Q: The target is a type II toxin-antitoxin system HicB family antitoxin from Parasutterella.

Target sequence: MRLSYPCEVSRDPESGQVILECKNPSAFAFGDSLEAAEMDMHSLLLDCVADYVDEGKIFPTTVKRPKKNEVSVELTASETVKVLFLNSMIETRTKPIQIARRLGVAKQEVTRILNPRQKTKIDTLERAIEATGKKLIYSVV

Starting nanobody, numbered sequentially: QLQLVESGGGLVQAGGSMRLSCAASRNIDNDMVGWHRQAPGKQRELVAKIFRSMTTYADSVKGRFTISRDNTKNTVYLQMNSLKVEDTAVYYCAAYVREDKRLYWGQGTQVTVSS

Predicted structure:
Amino acid sequence: MRLSYPCEVSRDPESGQVILECKNPSAFAFGDSLEAAEMDMHSLLLDCVADYVDEGKIFPTTVKRPKKNEVSVELTASETVKVLFLNSMIETRTKPIQIARRLGVAKQEVTRILNPRQKTKIDTLERAIEATGKKLIYSVV
Amino acid sequence: QLQLVESGGGLVQAGGSMRLSCAASRNIDNDMVGWHRQAPGKQRELVAKIFRSMTTYADSVKGRFTISRDNTKNTVYLQMNSLKVEDTAVYYCAAYVREDKRLYWGQGTQVTVSS
């Protein structure tokens, strides 16, 4: 299931800007329409992932249903798996150099894998998760 | 109530540079602060915003504009390089205050880029 984040929706009466607020992670976005604000929030959530990793913090993965005044902002499938990998590194205290060693790749390739904005093949993400000592499990319901 | 004052606008030739400042009446370290612009006959659009260390830019200004802040001065800056005639607009500073769940706006500063 893709990770998604409930965001409170409001509108600035002066400018008509749509405002989205996510409480966990703490983030704010706005745009000229709900769609524009959602795109802005999606981009900001990826920045939040990078900040959490830099601070050694687990990024939120608990999905809550949106309330009446909320919309959900969803990560892509590949972004979802990358967040799970990054959290797995933090949970298992696995360092980037250990990932490089266990995958047999250069340090700059690990830097790309660690970047939430970089697209990473599913096979690479699976190997990366396995390098932390965890398994990626697949199901179709 | 949060007050925002923009400064630094004026007339500049195309290809030139200009820096806008937004001074806040209180500490804004934990508020989202952004620059918007409104050209004549157009809707106000986001140019750039900053929240803590995170920055976002409109596609039309990426690589030319830089948003930054000095928390010791409660001030947010917009450095505008390689200016184009289409950058001509009134530029507004805005801050989102979570406790009030609203944006606060400055009065605006005119930027005019001549060919």

All structures and binding outcomes here are predictions, with no measurements behind them.

Is the nanobody variant M32P/F51Q/S53T/R98Q a stronger binder than the start, or a weaker one?

A: Neither; it is predicted to bind about equally. In CDR1, P32 keeps methionine's contact with target F28 but loses F30. In CDR2, Q51 only grazes target F28, and T53 loses a faint contact with target D51. In CDR3, Q98 hydrogen-bonds to target E21, giving up arginine's salt bridge there and its contacts with S26 and F28. The contacts don't explain why these losses are tolerated. The start remains the working design.

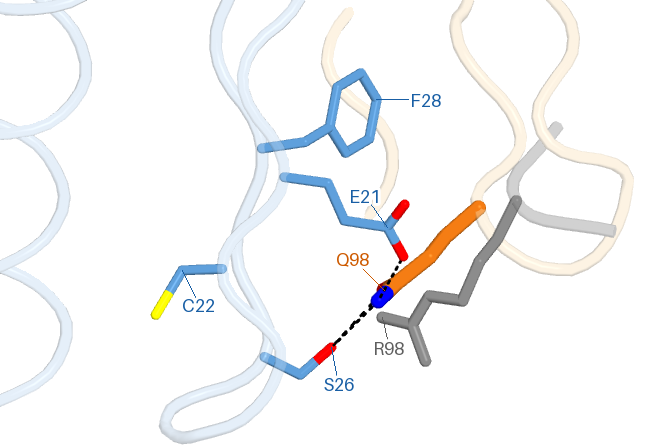
R98Q, with the old side chain gray, the new one orange, and target E21, C22, S26 and F28 blue. In every panel, a dashed line is a polar contact in that particular model; only those that persist from model to model count as bonds in the text.

Q: Is L103P expected to increase affinity?

A: No, a decrease is expected. L103 in CDR3 rests against target D12, I19 and F30, and with proline no reliable binding pose emerges. Proline probably removes that packing and may distort the loop.

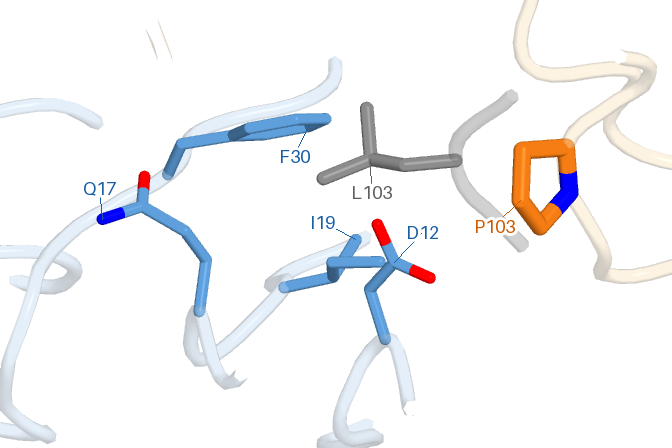
L103P beside target D12, Q17, I19 and F30.

Q: What does N30R/F51L/Y96A/R98Y do to affinity?

A: It lowers predicted affinity, and the binder's placement becomes uncertain. N30 has no lasting contact, but F51, Y96 and R98 all lie against target F28, and the latter two also bond to target E21. Disrupting that cluster is a plausible cause, though no single mutation can be blamed.

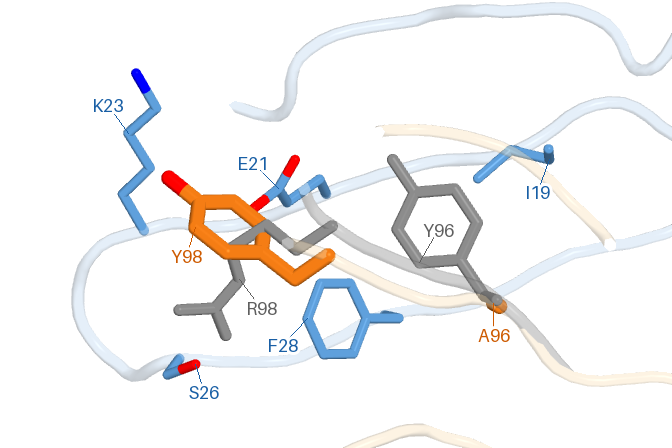
R98Y and Y96A, overlaid on the earlier pose, near target I19, E21, S26 and F28.

Q: Is M32V a gain or a loss for binding?

A: Seemingly a wash, by the prediction. Valine touches target F28 and F30 as methionine does, so a shorter hydrophobic side chain appears to suffice. M32 stays.

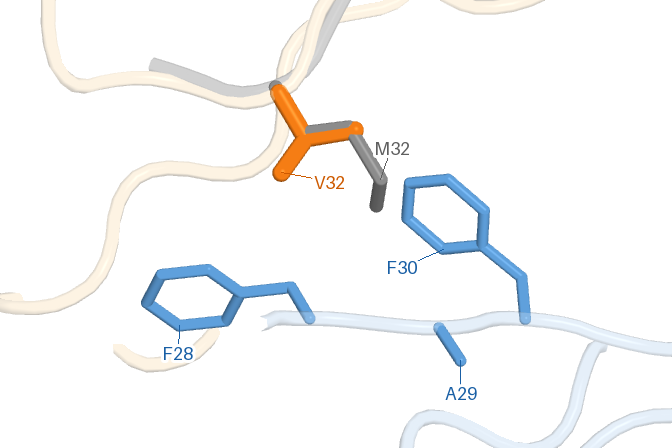
M32V beside target F28, A29 and F30.

Q: How does F51D alter recognition of the target?

A: Predicted recognition worsens. The ring that leans on target F28 is gone, and no dependable pose is found. A carboxylate probably suits neither that aromatic neighbour nor the generally acidic site.

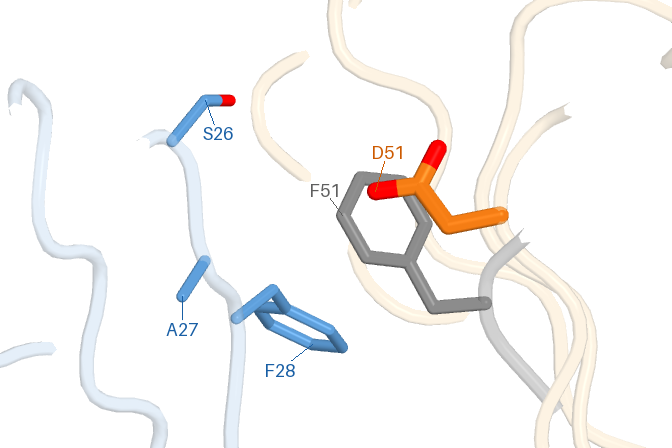
F51D beside target S26, A27 and F28.

Q: Does M32G favour or disfavour binding?

A: It favours binding in the model and joins the working design. Glycine only brushes target F28 and F30, but binder H36 now reaches target Q17, and binder K49 hydrogen-bonds to the backbone of target F30. Removing the side chain may let the surfaces settle together in a way valine does not.

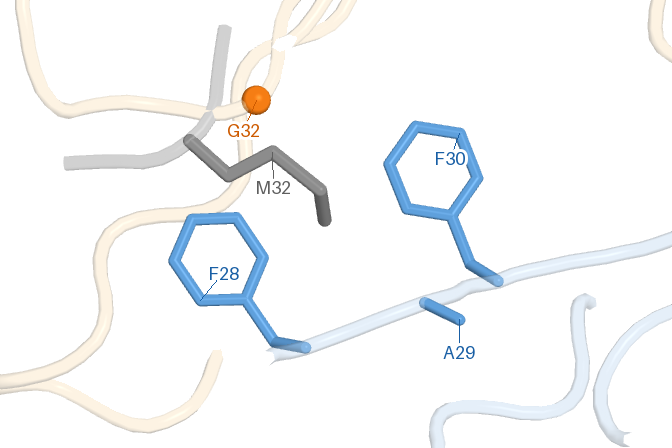
M32G beside target F28, A29 and F30.

Q: Does M54R make a stronger or weaker binder than the working design?

A: A stronger one is predicted, and it is kept. Methionine in CDR2 touches target S43 and L44. Arginine retains the L44 contact, forms salt bridges with target D40 and D47, and hydrogen-bonds to S43 and the D40 backbone. Pairing with this acidic helix apparently outweighs the nearby positive charge of target R117. Binder R98 also gains contact with target A27.

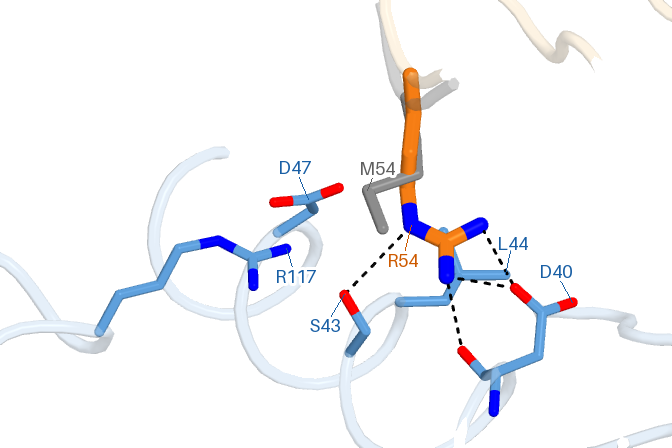
M54R among target D40, S43, L44, D47 and R117.

Q: Should K101R increase affinity?

A: No, a decrease is expected, so lysine stays. Both side chains form a salt bridge from CDR3 to target E8, and arginine adds packing against it. These contacts don't explain the decline.

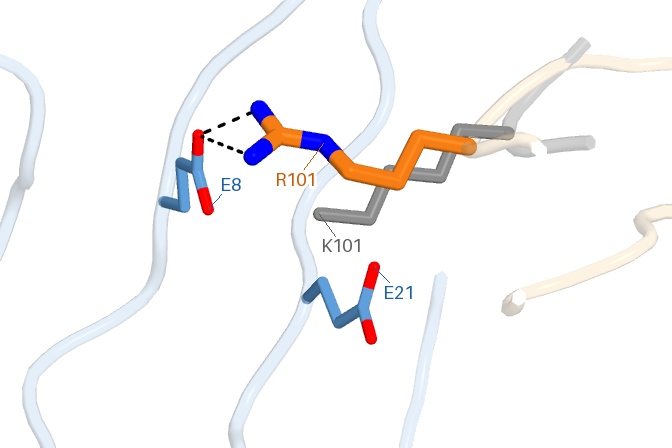
K101R near target E8 and E21.

Q: What happens to affinity with L103F?

A: Predicted affinity rises, and F103 is carried forward. Leucine in the working design touches target D12 and Q17; phenylalanine also reaches I19 and F30. The larger ring seems to fill this partly hydrophobic patch better. Framework L46 gains contact with target F30 too.

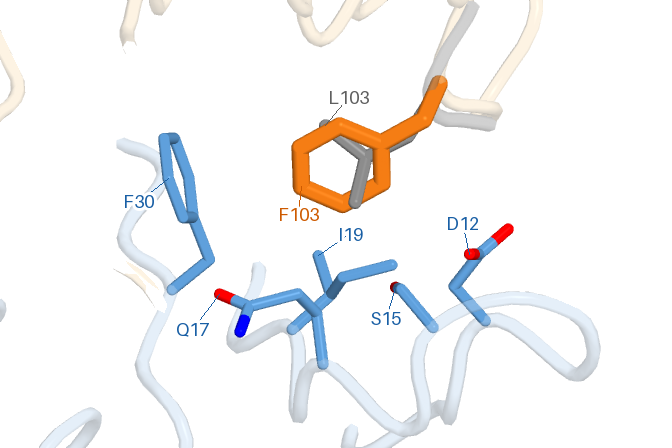
L103F among target D12, Q17, I19 and F30.

Q: Would you call D29I/F51Q/R98Q/K101R a gain or a loss?

A: A predicted gain, and all four enter the working design. Position 29 has no stable contact before or after. Q51 stays against target F28 and adds a hydrogen bond to its backbone, which phenylalanine's ring cannot offer. Q98 keeps target F28 and hydrogen-bonds to E21, surrendering arginine's salt bridge and its bonds to target C22, S26 and A27. R101 preserves the bridge to target E8.

Elsewhere, binder Y96 gains packing against target E21, while R54 loses its bond to the target D40 backbone. The new Q51 bond may help, but no mutation can be credited individually.

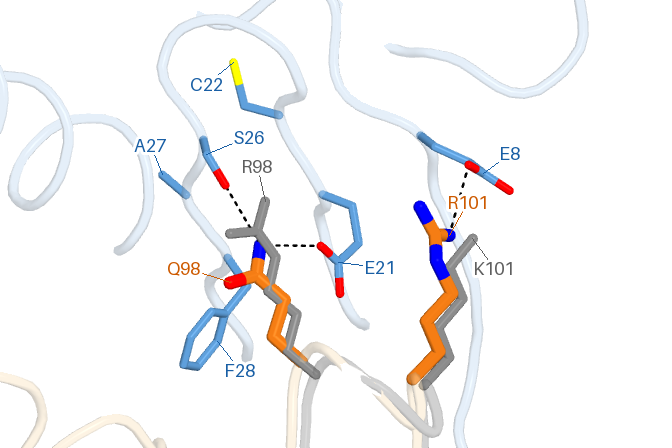
R98Q and K101R with target E8, E21, S26, A27 and F28.

Q: Does R54K change how the binder recognises the target?

A: Predicted recognition is essentially unchanged, and R54 stays. Lysine keeps the salt bridge to target D40 and touches S43, losing D47 and L44. It also avoids the close approach to target R117, which may compensate.

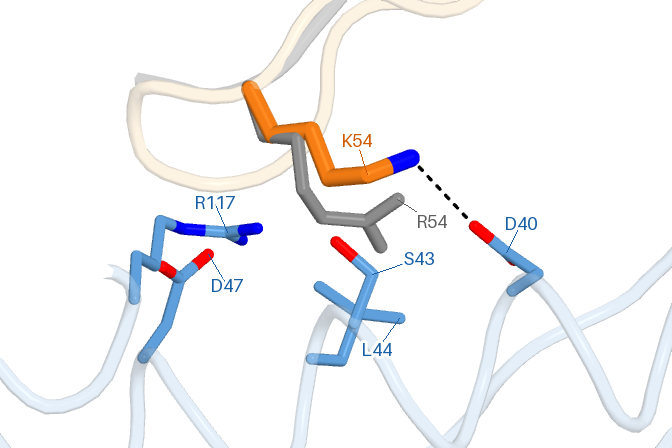
R54K among target D40, S43, L44, D47 and R117.

Q: Is F103K favourable or unfavourable for binding?

A: Strongly unfavourable, according to the prediction. Without the ring spanning target D12, Q17, I19 and F30, the binder cannot be placed reliably. A charge is probably poorly tolerated against the two hydrophobic residues, even with an aspartate nearby.

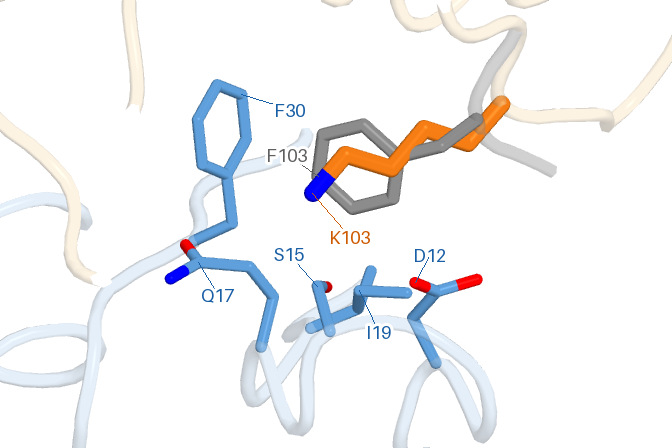
F103K, overlaid on the earlier pose, near target D12, Q17, I19 and F30.

Q: Which describes R54H better, stronger or weaker?

A: Weaker, as modelled. Histidine touches target S43 and L44, but makes hydrogen bonds to D40 and D47 in place of salt bridges. Binder T56 gains a bond to target D40, while K49 loses its bond to target F30 and W105 loses contact with target E14. Since lysine is tolerated, positive charge seems to matter here.

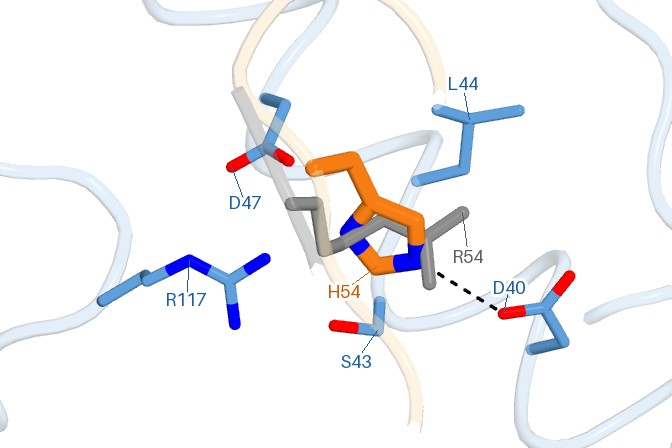
R54H among target D40, S43, L44, D47 and R117.

Q: Is the reversion R101K expected to raise affinity?

A: No, little change is expected, and R101 stays. Either residue bridges to target E8. Lysine's earlier advantage does not reappear, so it may depend on the surrounding sequence.

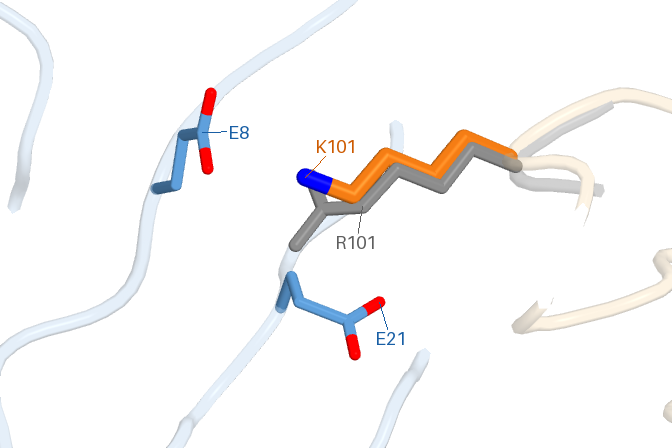
R101K near target E8 and E21.

Q: What does K49F do to affinity?

A: It sharply lowers predicted affinity. K49 in CDR2 lies against target F30, bonds to its backbone and forms a salt bridge with target D40. Phenylalanine touches target F28 and F30 but can make neither polar link, the likely cost. Binder L46 also loses its backbone bond to target D32, and H36 shifts from target Q17 to F30.

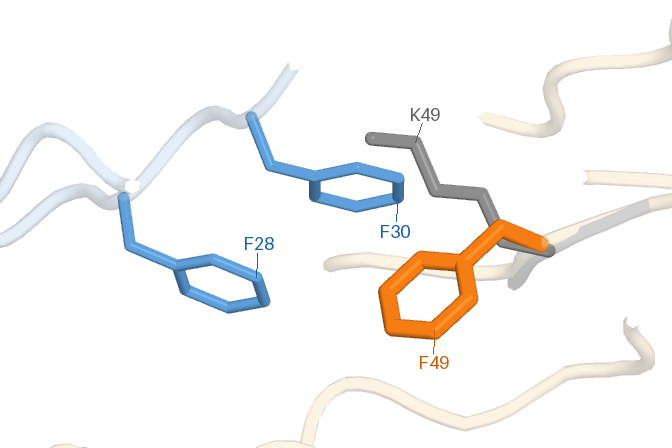
K49F, with the old binder overlaid on the new pose, beside target F28 and F30.

Q: Does binding gain or lose with G32R/R54K/Y96T/Q98F?

A: It is predicted to lose heavily, with no trustworthy pose. R32 may crowd target F28 and F30. T96 removes a ring touching target I19, E21, F28 and F30, and both Y96 and Q98, which hydrogen-bond to target E21, are replaced. R54K alone is neutral, so suspicion falls on the other three without singling one out.

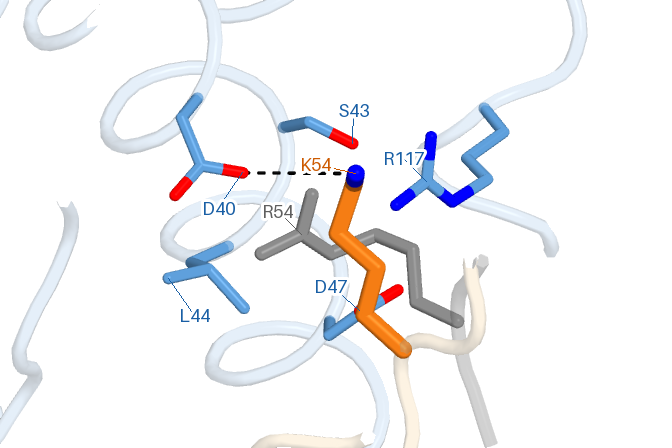
R54K with target D40, S43, L44, D47 and R117.

Q: Which design is best overall?

A: The working design, D29I/M32G/F51Q/M54R/R98Q/K101R/L103F, is predicted to bind far better than the start, with a confidently modelled interface.

Its sequence: QLQLVESGGGLVQAGGSMRLSCAASRNIINDGVGWHRQAPGKQRELVAKIQRSRTTYADSVKGRFTISRDNTKNTVYLQMNSLKVEDTAVYYCAAYVQEDRRFYWGQGTQVTVSS

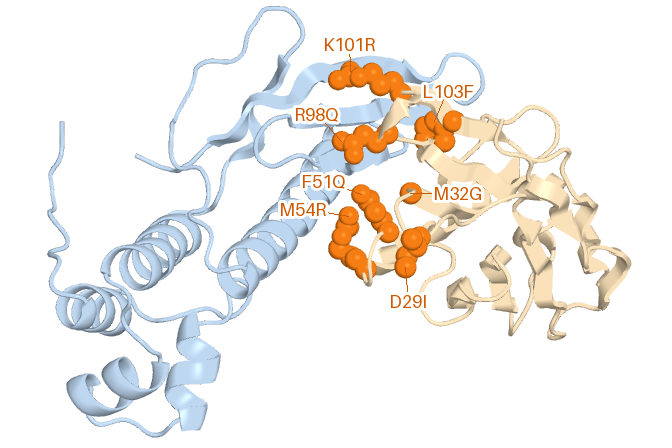
The final complex, with the target pale blue, the binder pale orange and side chains that differ from the start as orange spheres.

Q: What does this target want from a binder?

A: The predictions favour covering the target's hydrophobic strand residues I19, F28 and F30 while pairing with the surrounding acids. For packing, they favour phenylalanine at binder position 103 and glycine at 32, which probably leaves room. Y96 also looks central, though it is only changed alongside other residues.

For polar contacts, they favour K49, bonding to target D40 and the F30 backbone, and arginine or lysine at 54, facing the acidic helix. Either basic residue at 101 serves target E8 in the final design. Glutamines at 51 and 98 suit the target's F28 backbone and E21, though their benefit appears only within a group.

The predictions argue against proline or lysine at 103, aspartate at 51, histidine at 54, and trading K49's polar bonds for an aromatic ring.